A strand of small nuclear ribonucleoprotein G poses a two-part chemical problem: its backbone offers hydrogen bonds, while the surrounding side chains mix oily leucines and methionines with charged glutamates. A binder here has to accommodate both.

The target: MSKAHPPELKNRFLVVKLNGGRHVQGILRGFDPFMNLVIDECVEMAPGGQQNNIGMVVIRGNSIIMLEALERV

The starting nanobody: QVQLQESGGGLVQAGDSLRLSCTTSGSTSSILEIGWFRQAPGEEREFGASILSNGILLYADSVKGRFTISRDNAKNTVYLQMNSLKAEDTAVYYCAAGFDLLSIRADEYDYWGQGTQVTVSS

Predicted structure:
């Protein structure tokens, strides 16, 4: 029986920087080999400074520029 | 078999910058992630930053805004630019190659360099 651990980054709070100067933050619940991410409790930071609470979302891997792992709260 | 070699370490003053290099050789086509770790005396290796084969960057919170990872594929080299260095950045810095995505644990990386010492005096 495999005892492989899930990636340490899973269930961590992330900032996800996207194309176009946009970013979201939330909890990483999973990802696939194409870097599509499932982000829970997602808050989007629009370019105009507006914060939008959007729940659980899928972020397309090809939109991602950078990830920043934050300390879990 | 993959070989990694770090360079660029040294003794610097707080506030200074250094650029570390990690040159890879051998069977490199299957590498999915190159990461930088650091280890202070008496501590475990701590993840700093990584670059995925598709170009996505990953940073630990402790180094964001001060450290930048980049890559020059023509030279098989990954760089760690370290700015605004502090005494707490003193450590041996290692680069490592992995075959899984989004790896931040040392045991998720398969091949390691020998390490390069960075010492930041106040």
């Amino acid at each position: 029986m495999s005892k492989a651990h899930p990636p340490e980054l899973k269930n961590r709070f992330l900032v996800v920087k996207l194309n176009g100067g946009r970013h979201v933050q939330g909890i990483l619940r999973g990802f696939d080999p194409f870097m599509n991410l499932v982000i829970d409790e997602c808050v989007e930071m629009a370019p105009g400074g507006q914060q939008n609470n959007i729940g659980m979302v899928v972020i397309r891997g090809n939109s991602i520029i950078m990830l920043e792992a934050l300390e879990r709260v | 078999q993959v070989q990694l070699q770090e360079s660029g370490g040294g003794l610097v003053q707080a506030g200074d910058s250094l650029r570390l290099s990690c040159t890879t050789s051998g069977s490199t086509s299957s590498i999915l992630e190159i990461g930088w770790f650091r280890q202070a005396p008496g501590e475990e290796r701590e993840f700093g930053a990584s670059i995925l084969s598709n170009g996505i960057l990953l940073y630990a919170d402790s180094v964001k805004g001060r450290f930048t990872i980049s890559r020059d594929n023509a030279k098989n080299t990954v760089y760690l630019q370290m700015n605004s260095l502090k005494a707490e950045d003193t450590a041996v810095y290692y680069c490592a190659a992995g075959f899984d995505l989004l790896s931040i644990r040392a045991d998720e990386y398969d091949y390691w360099g020998q390490g390069t010492q960075v010492t930041v005096s106040s």

All structures and binding outcomes here are computed predictions, not measurements. Numbering runs sequentially along each chain, without an antibody scheme, and residues are the binder's unless marked as the target's. Each mutant is built on and compared with the reference, the best design so far.

## L102Y and R105P

Which way does binding move with these CDR3 mutations? L102 nestles against target L9, F31, M35 and L67, and R105 forms a salt bridge with target E8. Predicted binding deteriorates, and the mutant has no reliable placement. Tyrosine may crowd the oily patch, or the lost charge may matter.

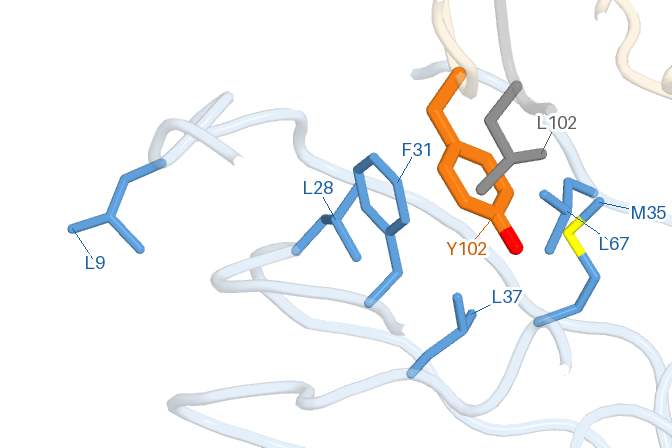
L102Y beside target L9, F31, M35 and L67, with the old side chain gray, the new one orange and target residues blue. Each close-up shows one of several predicted models, with close polar atoms joined by dashes; some don't hold up in repeat predictions, and the text doesn't count them.

## L57Y and Y59S

Is this CDR2 pair tolerated? Both original side chains lean on target M66, while their backbones hydrogen-bond to target I65 and L67 (L57) and L67 and A69 (Y59). No, predicted affinity falls. Y57 loses the I65 bond and S59 leaves M66, so weaker strand pairing or packing could be responsible.

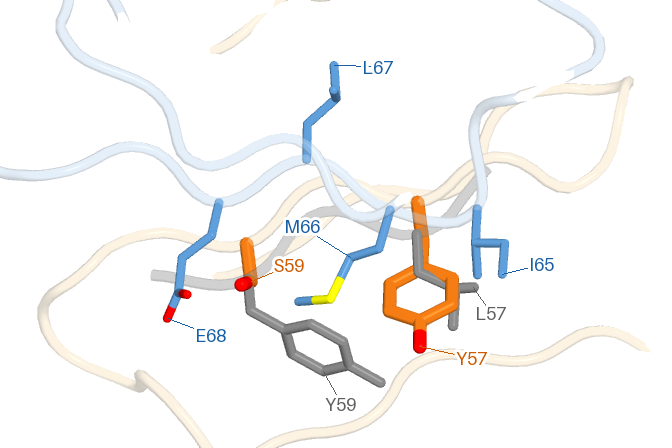
L57Y and Y59S along target I65 through E68.

## S30G

What is the effect of S30G in CDR1, where serine makes no lasting target contact? Neutral, by prediction. Glycine also stays clear of the target, and the reference is unchanged.

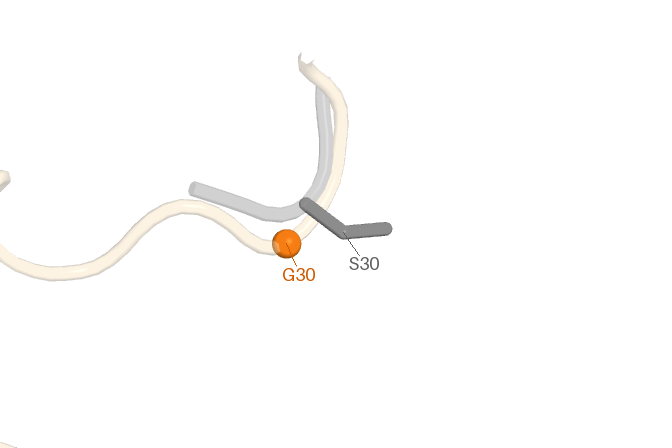
S30G, with no target residue close enough to draw.

## F99R

Where does F99R take binding? This CDR3 phenylalanine has no persistent contact with the target. Predicted binding improves, making this mutant the reference. Arginine has no persistent contact either, so the interface does not explain the gain.

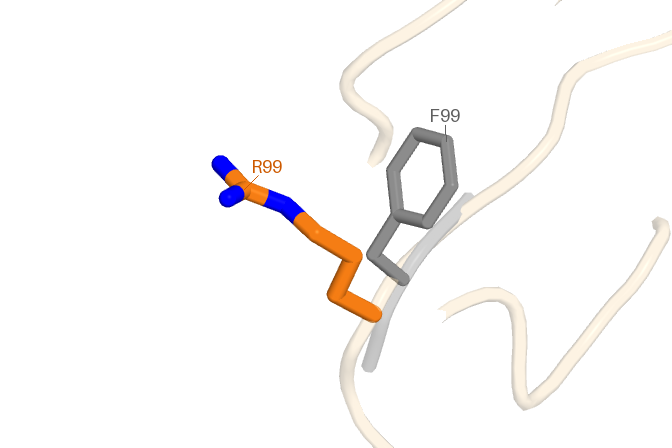
F99R, with no target residue within drawing range.

## L58M

Can methionine replace L58, which rests against target L9 and L67, without cost? No, modelled affinity drops. M58 keeps only L67, and L102 loses its own contact with that residue. Branched leucine probably fits this shared hydrophobic cluster better.

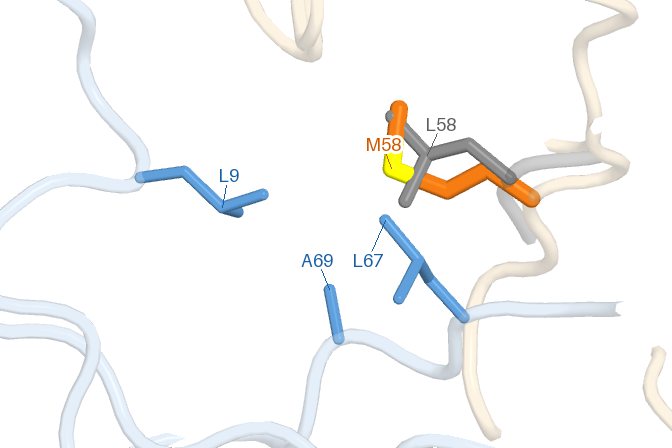
L58M near target L9, L67 and A69.

## Y59F and R105P

What do these mutations do together? Y59 pairs with the target strand and touches its M66; in this reference, R105 hydrogen-bonds to the backbone of target P6 and lies against P7 and E8. The predicted effect is negative.

F59 keeps tyrosine's contacts, while P105 meets target R12. E108 gains a salt bridge to target R12 and L58 reaches target E68, but L58 and L102 leave target L9, and L57 loses its bond to target I65. The new contacts apparently fail to compensate.

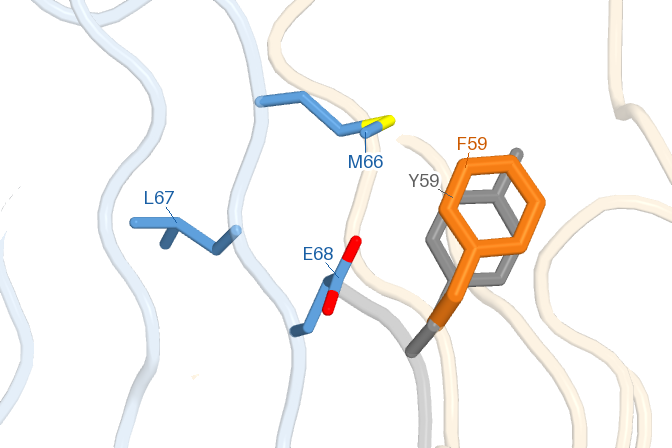
Y59F beside target M66, L67 and E68.

## L52Q and Y59N

How does binding shift with this polar pair? L52 touches target M35, and Y59 covers target M66. Upward, in the model, and both mutations enter the reference. Q52 only grazes M35, while N59 gives up M66 but keeps the backbone bonds. The ring seems dispensable, though reduced contact does not explain the gain.

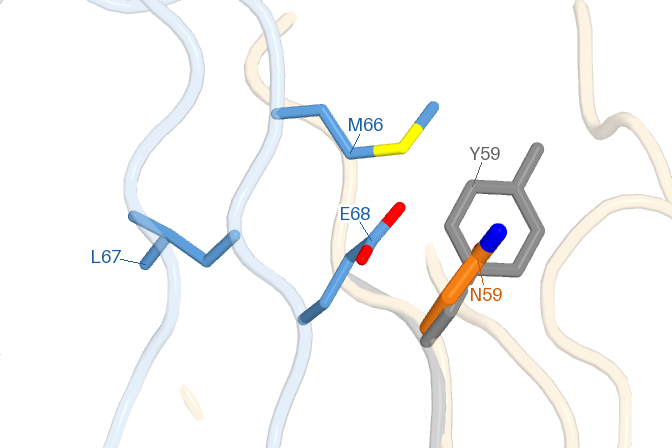
Y59N next to target M66, L67 and E68.

## I56Q and L58F

Does affinity survive these substitutions? I56 sits against target M35 and I64, and L58 against target L9 and L67. No, predicted affinity falls sharply, and the binding position becomes uncertain. A polar amide among oily groups, an oversized ring, or both could be at fault.

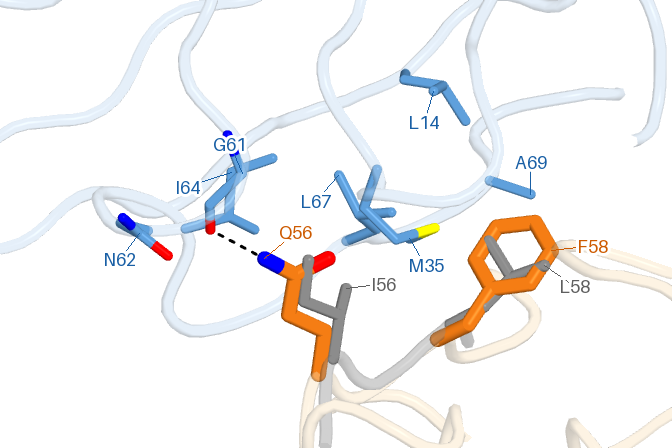
I56Q and L58F among target M35, I64, L67 and A69.

## I104Y and E108P

What follows from this CDR3 pair? I104 contacts target E8 and L9, while E108 just brushes target E8. The computed effect is strongly negative, with no trustworthy docking. Tyrosine's bulk or proline's backbone constraint may disturb the loop.

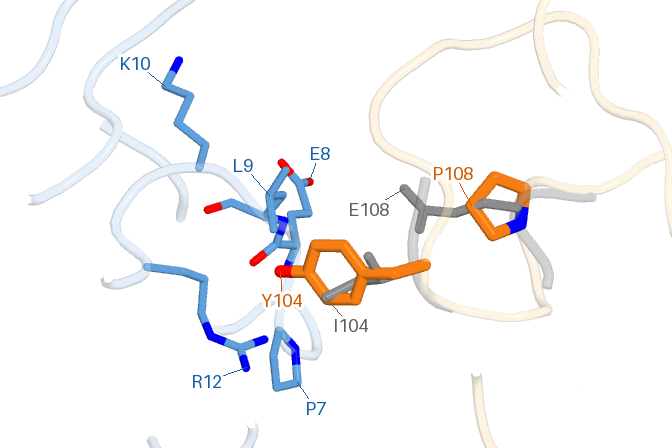
I104Y and E108P laid onto the reference's pose, near target E8, L9 and R12.

## L58S and L101V

Does binding rise or fall with smaller side chains? L58 meets target L9 and L67, and L101 meets target P33 and M35. Predicted binding falls steeply, and no convincing arrangement emerges. Both mutations remove hydrocarbon, plausibly leaving hydrophobic surfaces poorly covered.

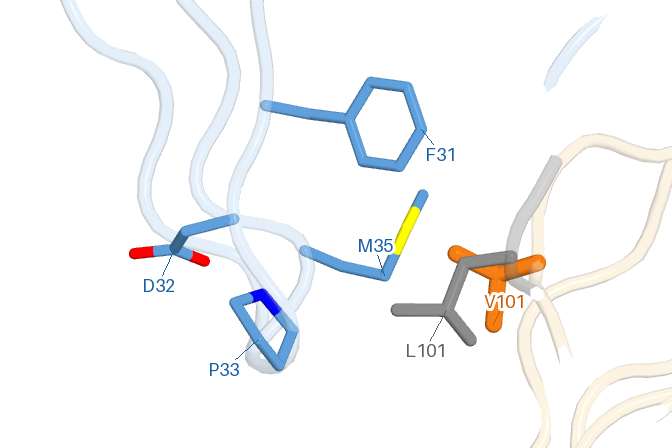
L101V near target F31, P33 and M35.

## S30G and L101I

Are these mutations tolerated? S30 stays off the target, while L101 lies on target P33 and M35. Yes, and predicted affinity even improves, so both join the reference.

G30 remains out of contact, I101 adds target F31, and K64 loses its packing and salt bridge with target E68. Since S30G alone was neutral in an earlier background, isoleucine's fit is the likelier cause.

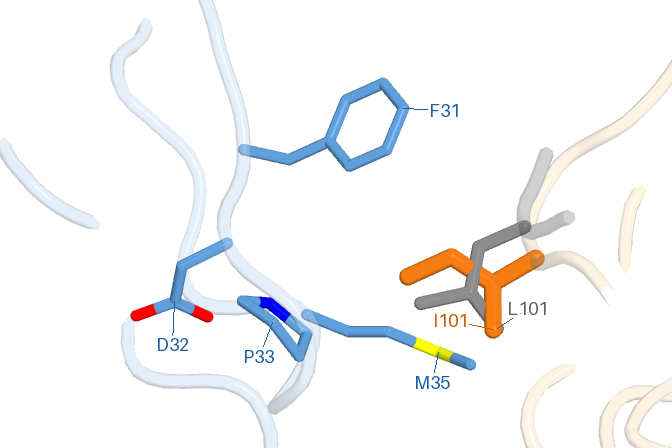
L101I beside target F31, P33 and M35.

## L57D

What is the consequence of L57D? Leucine's side chain rests on target M66, and its backbone bonds to target I65 and L67. Strongly negative, the model predicts, without settling on a placement. Aspartate probably pays to shed water beside methionine, and is also a poor strand former.

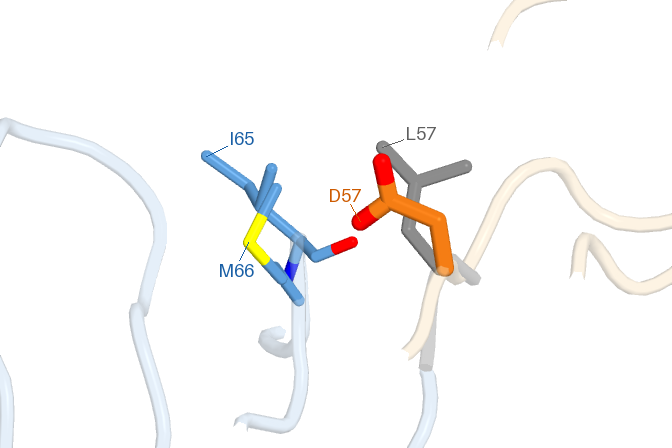
L57D laid onto the reference's pose, beside target I65 and M66.

## N54V and I56M

In which direction do these CDR2 mutations push binding? Both original residues touch target M35, and I56 also reaches target I64. Predicted binding deteriorates greatly, leaving the complex poorly defined. Valine may strain a turn that suits asparagine, or methionine may fit less snugly than isoleucine.

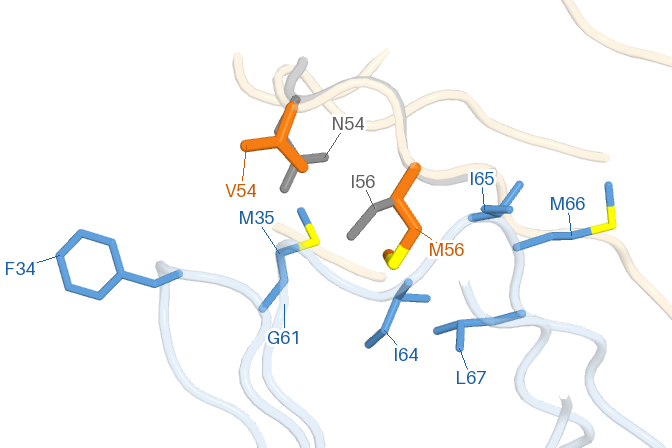
N54V and I56M around target F34, M35 and I64.

## Q52T and N59Y

Is affinity retained with this pair? Q52 now rests on target M35, and N59 makes backbone bonds to target L67 and A69. No, a large loss is predicted, with no dependable binding geometry. Tyrosine was compatible with docking earlier, which casts suspicion on threonine, but neither mutation is isolated.

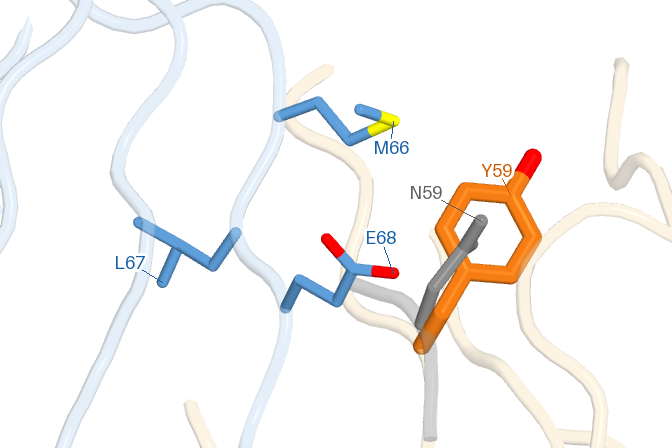
N59Y alongside target M66, L67 and E68.

## L102A and I104V

What does trimming these residues do? L102 spans target L9, F31, M35 and L67, and I104 touches target E8 and L9. The predicted effect is heavily negative, and the binder's location is unresolved. Shortening both likely hollows out the packing around target L9.

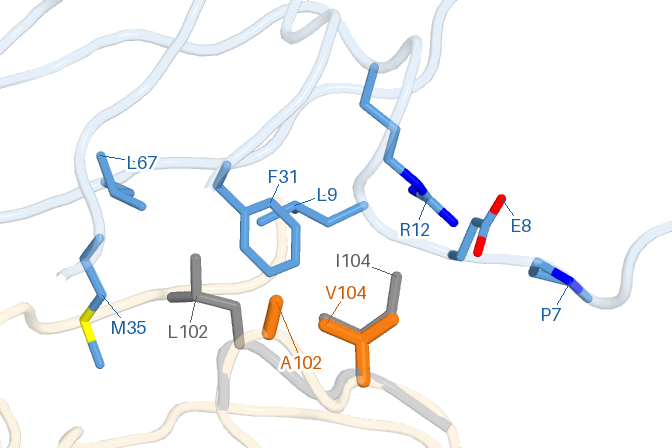
L102A and I104V laid onto the reference's pose, near target L9, F31, M35 and L67.

## Q52L

Which way does binding go when Q52, beside target M35, reverts to leucine? Downward, by prediction. Leucine touches M35 too, so contacts do not explain the difference. Glutamine is favored in this background and may have contributed to the earlier gain from L52Q and Y59N.

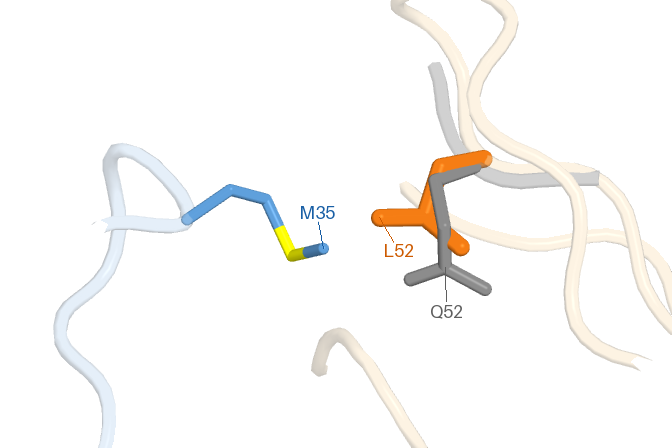
Q52L beside target M35.

## G55N and I101P

Can the interface absorb these mutations? G55 skims target I65, and I101 covers target F31, P33 and M35. No, computed affinity declines. N55 still skims I65, but P101 keeps only F31. Lost packing is a plausible cause, though replacing glycine could also strain CDR2.

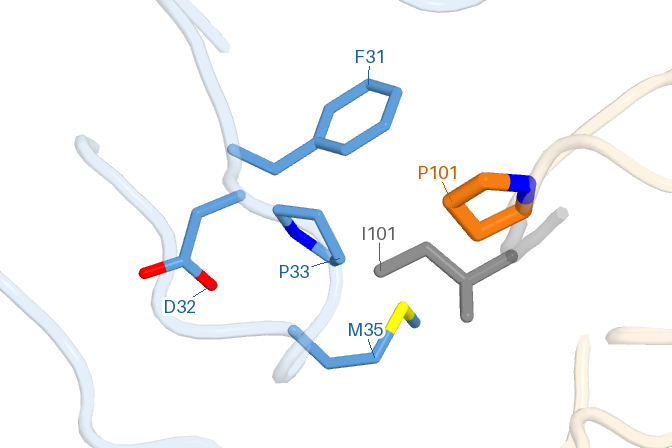
I101P near target F31, P33 and M35.

## What this target wants

The best design carries S30G, L52Q, Y59N, F99R and L101I. It is predicted to bind far better than the start, with moderate confidence in the interface.

Its sequence: QVQLQESGGGLVQAGDSLRLSCTTSGSTSGILEIGWFRQAPGEEREFGASIQSNGILLNADSVKGRFTISRDNAKNTVYLQMNSLKAEDTAVYYCAAGRDILSIRADEYDYWGQGTQVTVSS

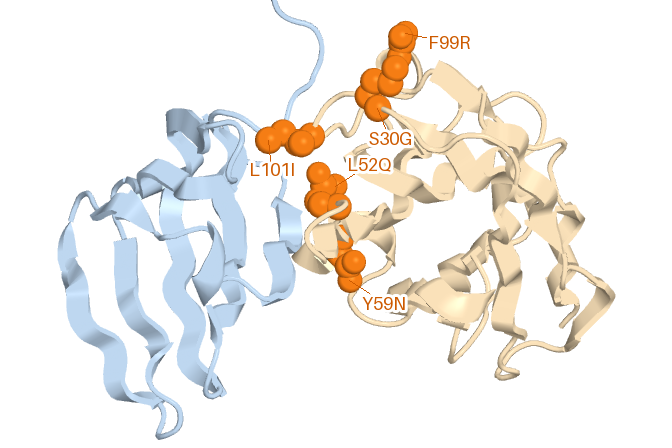
The final complex, with the target pale blue, the binder pale orange and side chains that differ from the start as orange spheres.

The predictions favor backbone pairing from binder positions 57, 59 and 61 to target I65, L67 and A69. Around it they favor branched hydrophobic side chains: I56 against target M35 and I64, L57 on target M66, and L58, I101, L102 and I104 across the patch formed by target L9, F31, P33, M35 and L67.

Polar amides suit positions 52 and 59 in the best model, and arginine is preferred to phenylalanine at 99 for reasons the contacts leave open. The starting salt bridges to target E8 and E68 appear dispensable.

The predictions argue against aspartate at 57 and methionine at 58. More tentatively, because these mutations came in pairs, they discourage shrinking the hydrophobic contacts, replacing them with aromatic or polar groups, and adding prolines to CDR3.